# An antibody against a charged helical surface

How does an antibody grip a surface that mixes acidic, basic and hydrophobic side chains? Burying a charge costs hydration, which a well-placed partner must repay. The target here is a macrophage migration inhibitory factor family protein from Marinomonas, and the binder is an antibody Fv. All structures are modelled, and each effect comes from comparing predicted interfaces, not from measurement.

Target sequence: MFRIRVRGLPFEDLEFLSERLIRKLASLTDLPASLFTLEYEKSIYLSVAGASSGFPYFEISWLNSSPQLKPKIATSIEELVRTAVEPQQEIVVVFHDIDEQNYFKNGKHV

Starting antibody: VH: QVQLQESGPGLVAPSQSLSITCTVSGFSLRRYYVNWVRQPPGKGLEWLGMIALRDYTAYNSALKSRLSISKDNSKSQVFLKMNSLHTDDTARYYCARMTQHGLDYWGQGTTVTVSS VL: DIVLTQSPASLSASVGETVTITCRASGNIYNELAWYQQKQGKSPQLLVYYANDLADGVPSRFSGSGSGTQYSLKINSLQPDDFGSYYCQHYNKGPYTFGGGTKLEIK

Computed backbone of the complex, before any changes:
Amino acid sequence: MFRIRVRGLPFEDLEFLSERLIRKLASLTDLPASLFTLEYEKSIYLSVAGASSGFPYFEISWLNSSPQLKPKIATSIEELVRTAVEPQQEIVVVFHDIDEQNYFKNGKHV
Amino acid sequence: QVQLQESGPGLVAPSQSLSITCTVSGFSLRRYYVNWVRQPPGKGLEWLGMIALRDYTAYNSALKSRLSISKDNSKSQVFLKMNSLHTDDTARYYCARMTQHGLDYWGQGTTVTVSS
Amino acid sequence: DIVLTQSPASLSASVGETVTITCRASGNIYNELAWYQQKQGKSPQLLVYYANDLADGVPSRFSGSGSGTQYSLKINSLQPDDFGSYYCQHYNKGPYTFGGGTKLEIK
């Protein structure tokens, strides 16, 4: 299970990049692409000055993570997303490691 | 049904600027990137640059100081400008639609000759 | 920038033969590689994307393979219509460079 939640990127941009994103991450992790889900999440970003444009924010929930791969995954996401954003735009990737004991599918432990 | 067509000046003098328009139909520039590619006579393909959905651009590293790509989504047009031309810029210039599967549709290209 | 080295630069073959063209990348491109065919006087046409997936309408005698930095295009049972130039291109990270091309000529 490798779940990618994305905020701060318009739907059309994420949709355009979706297959490449999934295929690249599946290749990097040596996991079947079928284990990957990609979710678009619309959000409103706020700061002390009121509303702001925000930034692309990738939240990755990863069952049986390989910590040594995280830098390469984060770099690969940045390189791919950079075509859809301005050169100075901040792009953030956050990993949530999932313990097997906390993951159930169809009411059953995997 | 998907079509791209390039329109350019044909003959241009050295040191001048080149402007080419790519007019597209059968798809939206809000959903696909467009790439520019050129081919000098008898030579291979050279990627020039691209424009993304949000008008962000990327360029050939050797040419980027001379290139500018822009578009008008409402007119279904993409524009290539190249400054400071020299005879080595003589080529056939293509625009092509980019998907997640590469450049799936190409225009027929327009020939630009840089000569005094 | 990722450089694609395509070989051979030219190749002569007879109808019915099988040929292989190679494309080597200077860095990992994660199968983000396309192959194009260009017949004399025509625009390039997409043959293969993502290293090994055939574009719509491309005959199954064409096949792509490879991973990492090493990629190949194989053409089984050459037909008269297959003669022309072939280019690889990566789209991993910009610039999206092309290989130098392979001219396939009838022997």

Numbering runs sequentially along each chain, without an antibody numbering scheme.

## CDR-H2 and the acidic edge

Trial 1 makes heavy-chain Ala52Gly/Arg54Tyr. Ala52 grazes target Thr83, while Arg54 lies against target Pro10 and forms a salt bridge with Asp13. Judged against the starting design, the variant's predicted hold is firmer, and it becomes the running best. Tyr54 hydrogen-bonds to target Asp13 and rests on Ala84, Val85 and Glu86, while heavy-chain Arg30 and Arg31 take over the charge pairing with Asp13. Tyrosine probably helps by combining a broad ring with a polar tip, although the glycine may contribute.

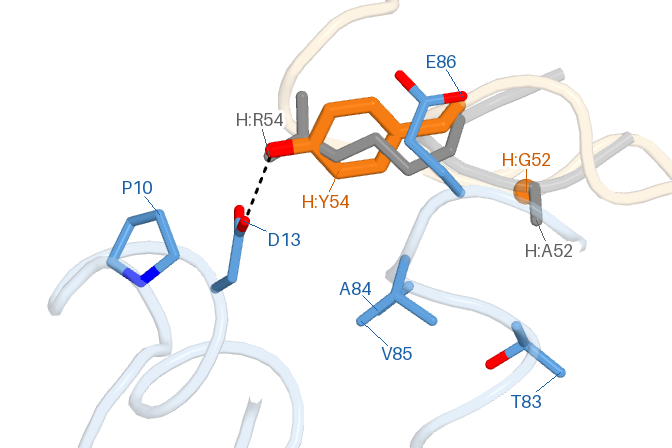
Heavy-chain Ala52Gly/Arg54Tyr near target Asp13 and Thr83 to Glu86, with the old binder overlaid on the new pose, old side chains gray, new ones orange and target residues blue. Here and below, any dashes link polar atoms that lie close in one sampled model; only those that persist from model to model count as bonds in the text.

## CDR-L2 and CDR-H2

Trial 2 combines heavy-chain Arg30Lys with light-chain Tyr49Arg/Tyr50Lys. Arg30 pairs with target Asp13, Tyr49 brushes Glu19, and Tyr50 leans on Arg23. Swap these in and the antibody is predicted to be a much weaker binder. Lys30 and Arg49 find no stable partner. Lys50 pairs with target Glu19 but sits near Arg23, so repulsion may compound the lost pairing with Asp13.

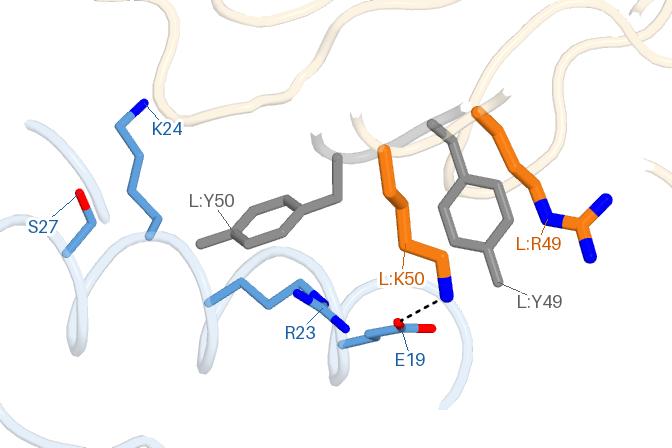
Light-chain Tyr49Arg/Tyr50Lys near target Glu19 and Arg23.

Trial 3 joins heavy-chain Gly52Ser/Tyr56Arg to light-chain Tyr50Phe. Gly52 skims target Thr83, Tyr56 covers Arg82 and Thr83, and Tyr50 contacts Arg23. Predicted binding drops sharply. Phe50 keeps its contact and Ser52 adds little, but Arg56 shifts to target Ala84 through Glu86. Heavy-chain Arg30 and Arg31 release target Asp13, suggesting that the changes in CDR-H2 unsettle the neighbouring loop.

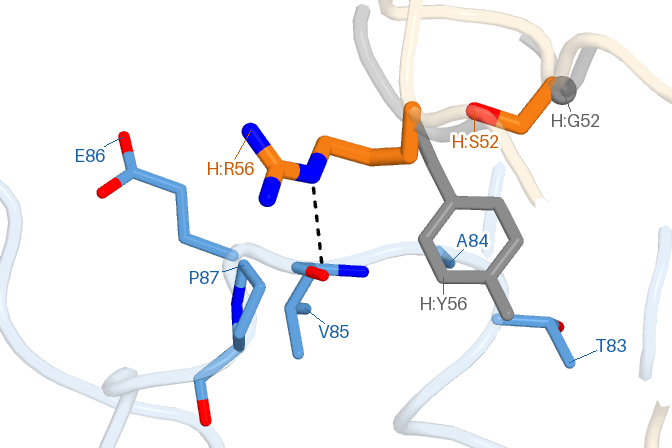
Heavy-chain Gly52Ser/Tyr56Arg near target Thr83 to Pro87, with the old binder overlaid on the new pose.

## CDR-L3 and the middle of the site

Trial 4 makes heavy-chain Tyr32Leu and light-chain Tyr91Val. Tyr32 touches target Phe16, and the backbone of Tyr91 hydrogen-bonds to Arg20. Against the running best, the modelled hold is looser. Both contacts survive, yet heavy-chain Arg30 and Arg31 lose their salt bridges to target Asp13. The local contacts do not explain this, though the rings may support loop shape.

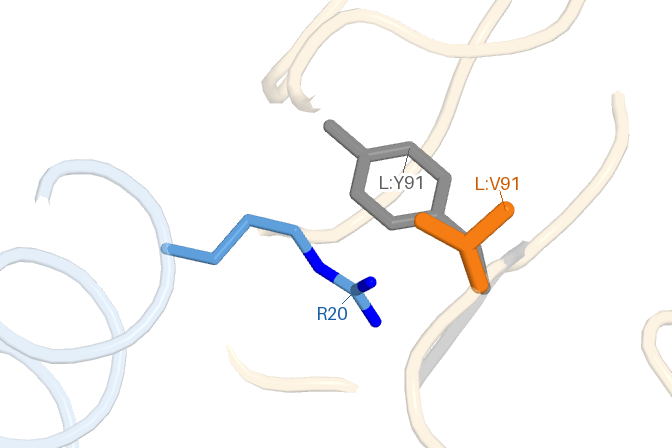
Light-chain Tyr91Val beside target Arg20.

Trial 5 introduces light-chain Lys93Glu/Tyr96Asp. Lys93 pairs with target Glu79, and Tyr96 lightly contacts Arg20 and Thr83. The antibody ends up a weaker binder in the prediction. Glu93 finds target Lys72 but also lies near Glu79, while Asp96 has no lasting contact. A new salt bridge may not repay placing an acid beside another acid.

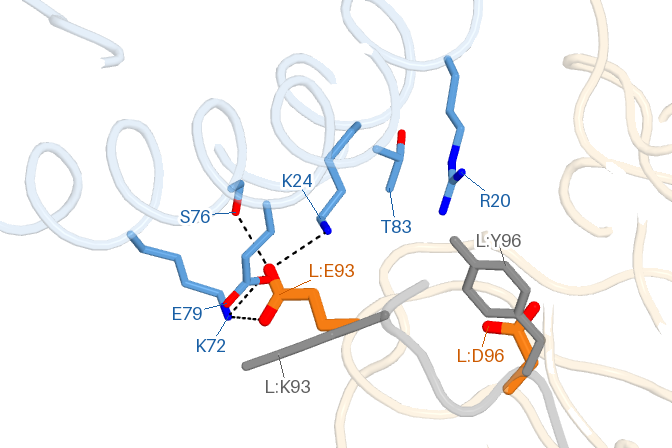
Light-chain Lys93Glu/Tyr96Asp near target Arg20, Lys72 and Glu79.

## The heavy-chain loops around target Asp13

Trial 6 makes heavy-chain Tyr54Pro/Asp55Arg. Tyr54 links target Asp13 with Ala84 through Glu86, and Asp55 touches Pro87 near the like-charged Glu86. Computed binding drops. Pro54 retains only target Val85 and Glu86, Arg55 gains no partner, and heavy-chain Arg30 leaves target Asp13. Any relief from repulsion seems outweighed by these losses.

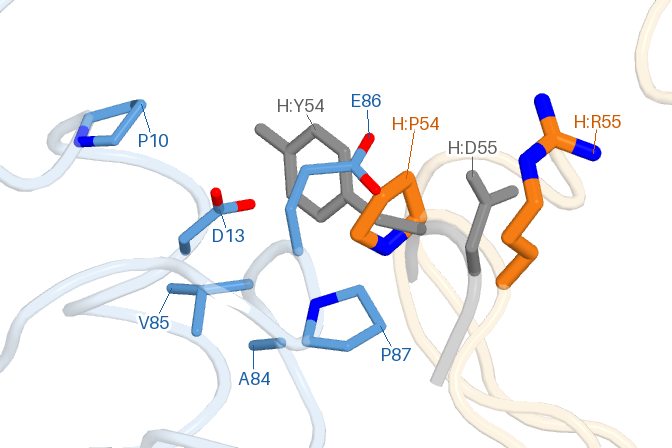
Heavy-chain Tyr54Pro/Asp55Arg near target Asp13, Glu86 and Pro87.

Trial 7 makes heavy-chain Arg31Tyr/Tyr54Phe/Thr99Arg. Arg31 engages the backbone of target Glu12 and the charge of Asp13, Tyr54 also bonds to Asp13, and Thr99 grazes Phe16. The predicted hold is far looser than that of the running best. Tyr31 and Phe54 keep packing contacts but no longer bond to target Asp13, which likely matters. Arg99 presses on target Phe16 and may also crowd CDR-H3, where heavy-chain Gln100 loses contacts.

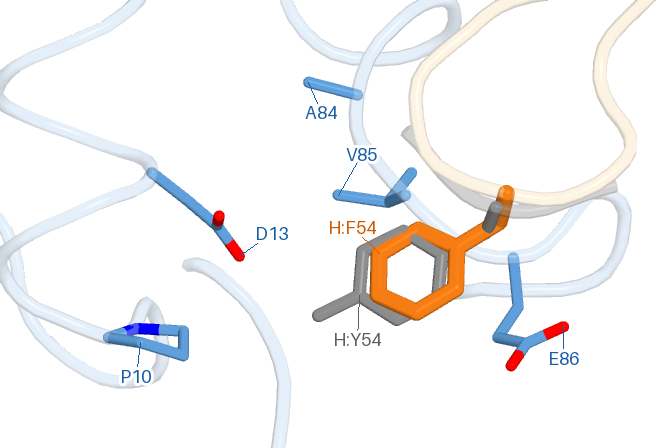
Heavy-chain Tyr54Phe between target Asp13 and Ala84 to Glu86.

Trial 8 makes heavy-chain Tyr54Thr/Tyr56Arg, replacing the rings that lie against target Asp13 and Arg82 through Glu86. With these swapped in, the antibody is expected to bind much more weakly. Thr54 scarcely reaches the target, suggesting that a hydroxyl on a short side chain is not enough. Arg56 pairs with target Glu86, but heavy-chain Arg30 and Arg31 again release target Asp13.

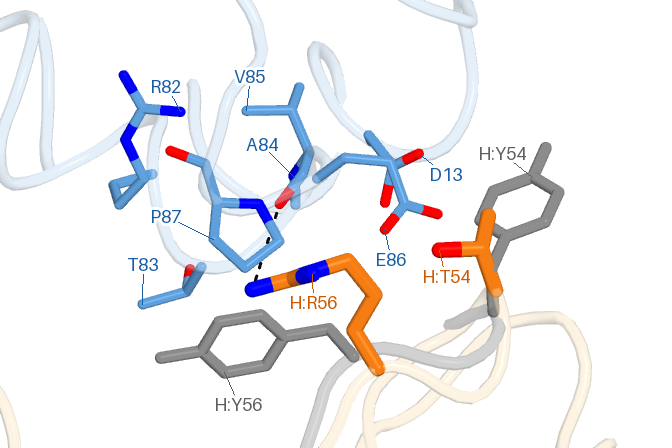
Heavy-chain Tyr54Thr/Tyr56Arg near target Asp13 and Arg82 to Pro87, with the old binder overlaid on the new pose.

Trial 9 makes heavy-chain Arg30Ser/Arg31Ser at the positions that form salt bridges with target Asp13. Predicted binding falls. Ser30 makes no steady contact, and Ser31 only brushes target Phe16. With no substitution elsewhere, this is the clearest evidence that the arginine pair contributes, probably through its reach and charge.

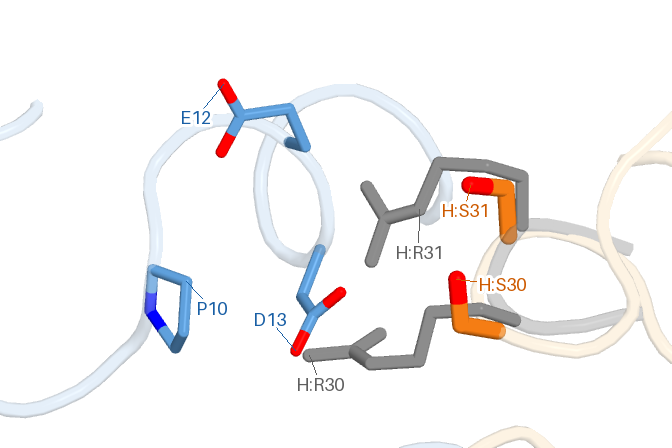
Heavy-chain Arg30Ser/Arg31Ser near target Glu12 and Asp13.

Trial 10 makes heavy-chain Arg31Lys/Gly52Thr. Arg31 holds target Glu12 and Asp13, while Gly52 sits close to Thr83. Relative to the running best, the computed hold is much looser. Lys31 turns to target Glu15, heavy-chain Arg30 loses target Asp13, and Thr52 gains nothing. Lysine may not reproduce arginine's hydrogen-bond geometry, or threonine may strain CDR-H2.

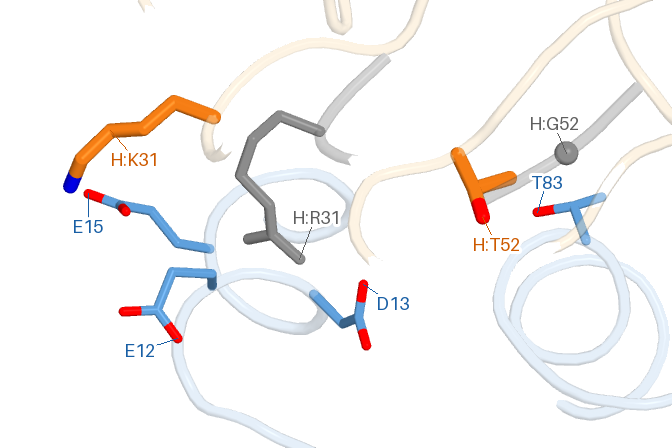
Heavy-chain Arg31Lys/Gly52Thr near target Asp13, Glu15 and Thr83.

## CDR-L1 and CDR-H2

Trial 11 pairs heavy-chain Leu53Tyr with light-chain Glu32Phe. Leu53 contacts target Phe16 and Ala84 and bonds backbone to backbone with Thr83. Glu32 forms salt bridges with target Arg20 and Lys24. The resulting antibody is modelled as a far weaker binder. Phe32 lies against those basic residues without balancing their charge. Tyr53 extends to target Asp13, possibly displacing heavy-chain Arg30 and Tyr54, which lose their bonds to it.

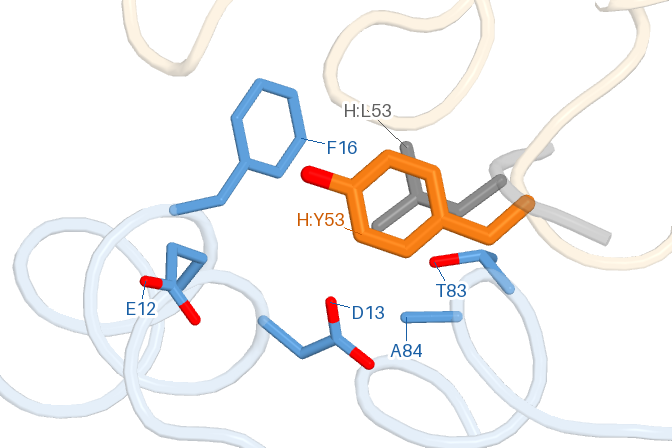
Heavy-chain Leu53Tyr near target Asp13, Phe16 and Ala84.

Trial 12 makes heavy-chain Tyr54Ala and light-chain Glu32Ser. Tyr54 spans target Asp13 and Ala84 through Glu86, while Glu32 pairs with Arg20 and Lys24. Expected binding drops steeply. The variant cannot be placed reliably on the target, so its contacts are unknown. Trimming anchors on both chains is a plausible cause.

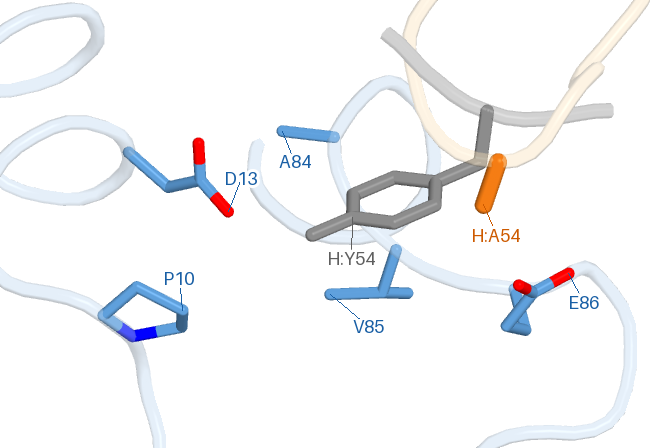
Heavy-chain Tyr54Ala near target Asp13 and Ala84 to Glu86, with the variant overlaid on the earlier design's pose.

## CDR-L3 and the heavy-chain loops

Trial 13 makes light-chain Asn92Asp/Gly94Phe. The backbone of Asn92 hydrogen-bonds to target Lys24, and Gly94 has no steady contact. The predicted hold is firmer, and this variant becomes the running best. Asp92 keeps the backbone bond and adds a salt bridge to target Lys24, while Phe94 settles on Thr83. Either may help, since each adds an interaction without giving up an old one.

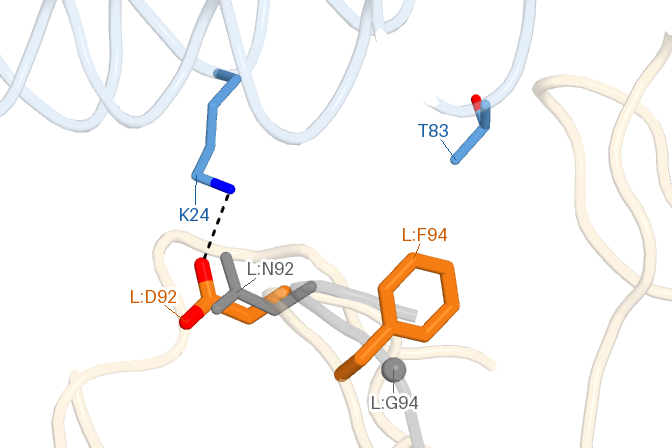
Light-chain Asn92Asp/Gly94Phe beside target Lys24 and Thr83.

Trial 14 makes heavy-chain Arg30Lys/Tyr56Arg. Arg30 pairs with target Asp13, and Tyr56 rests on Arg82 and Thr83. Swap these in and the prediction is a much weaker binder. Arg56 hydrogen-bonds to the backbone of target Arg82 and Val85, but Lys30 only grazes Glu12, and heavy-chain Arg31 moves from target Asp13 to Glu15. The new bonds apparently cannot replace the lost charge pairing.

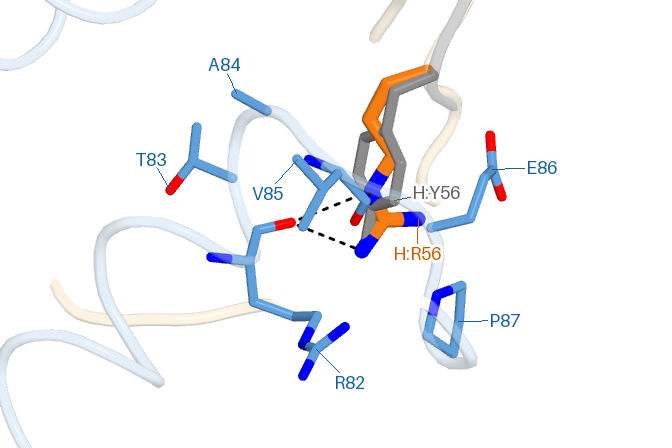
Heavy-chain Tyr56Arg near target Arg82 to Pro87, with the old binder overlaid on the new pose.

Trial 15 makes heavy-chain Thr99Ala and light-chain Tyr91Trp. Thr99 skims target Phe16, while Tyr91 both lies against Arg20 and bonds to it through the backbone. Modelled binding declines. Ala99 still skims target Phe16, and Trp91 keeps only the backbone bond. Heavy-chain Gln100 and His101 lose hydrogen bonds to target Ser18 and Glu19, so CDR-H3 may be disturbed.

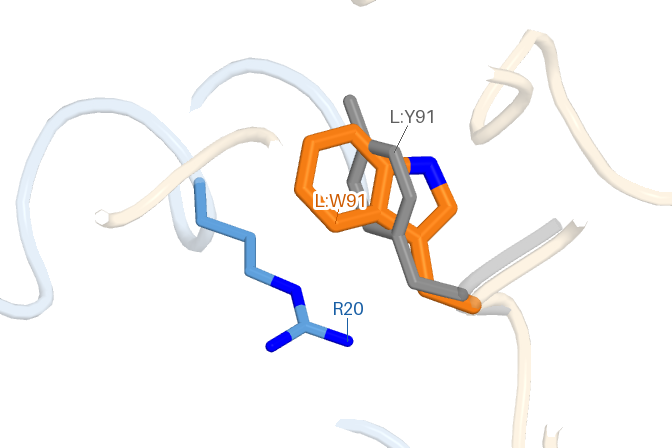
Light-chain Tyr91Trp beside target Arg20.

Trial 16 makes heavy-chain Tyr33Leu/Asp55Gly/Thr99Asp. Tyr33 contacts target Phe16 and hydrogen-bonds to Thr83, Asp55 lies near Glu86, and Thr99 grazes Phe16. Judged against the running best, the predicted hold is firmer, and all three substitutions are kept. Leu33 packs against target Phe16 and Thr83 without the hydrogen bond, and light-chain Phe94 gains contact with target Glu79. Gly55 removes a like charge, which may help. Asp99 still only grazes target Phe16, so contacts leave its role unexplained.

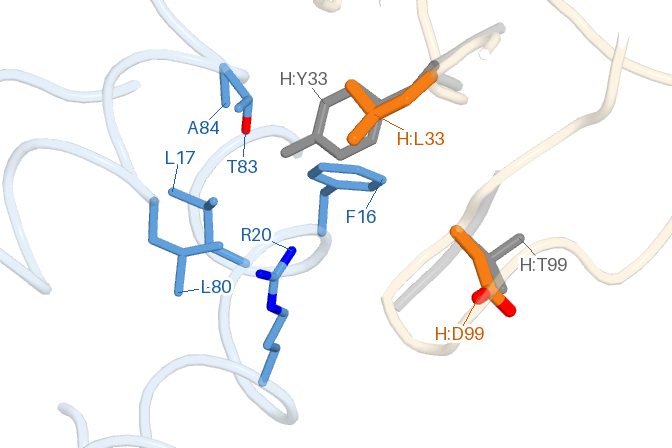
Heavy-chain Tyr33Leu/Thr99Asp near target Phe16, Arg20 and Thr83.

## The whole interface

The best design is that of trial 16, carrying heavy-chain Tyr33Leu/Ala52Gly/Arg54Tyr/Asp55Gly/Thr99Asp and light-chain Asn92Asp/Gly94Phe. Its interface is modelled with confidence, and its predicted binding is far stronger than at the start.

Final antibody: VH: QVQLQESGPGLVAPSQSLSITCTVSGFSLRRYLVNWVRQPPGKGLEWLGMIGLYGYTAYNSALKSRLSISKDNSKSQVFLKMNSLHTDDTARYYCARMDQHGLDYWGQGTTVTVSS VL: DIVLTQSPASLSASVGETVTITCRASGNIYNELAWYQQKQGKSPQLLVYYANDLADGVPSRFSGSGSGTQYSLKINSLQPDDFGSYYCQHYDKFPYTFGGGTKLEIK

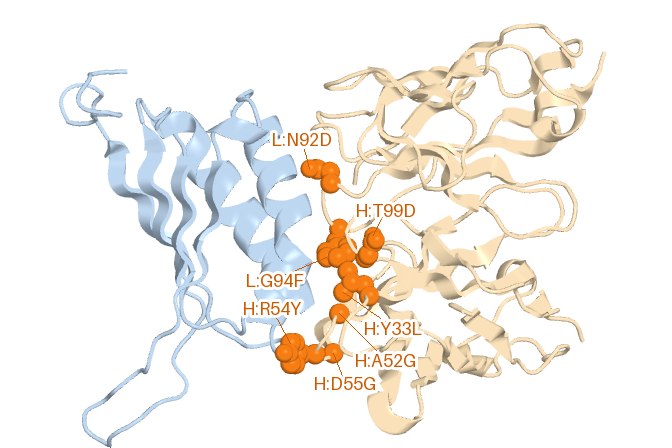
The final complex, with the target pale blue, the binder pale orange and side chains that differ from the start as orange spheres.

The predictions favor matching each charged patch with its opposite. Target Asp13 is best served by heavy-chain Arg30 and Arg31, together with Tyr54, whose ring also covers the target's Ala84 to Glu86. The basic patch of target Arg20, Arg23 and Lys24 suits acids at light-chain positions 32, 53 and 92, flanked by tyrosines at 50 and 91.

Between these patches, target Phe16 and Thr83 take hydrophobic contact from heavy-chain Leu33, Met50 and Leu53 and light-chain Phe94. Heavy-chain Gln100 and His101, never varied, hydrogen-bond to the target helix around Glu19.

Because substitutions come in groups, the warnings are inferences. The predictions disfavor lysine or serine at heavy-chain 30 and 31, larger side chains in place of heavy-chain Gly52, replacing heavy-chain Tyr54, arginine at heavy-chain 56, and removing the charge of light-chain Glu32. They also argue against a new salt bridge that puts like charges together or comes at the expense of the pairing with target Asp13.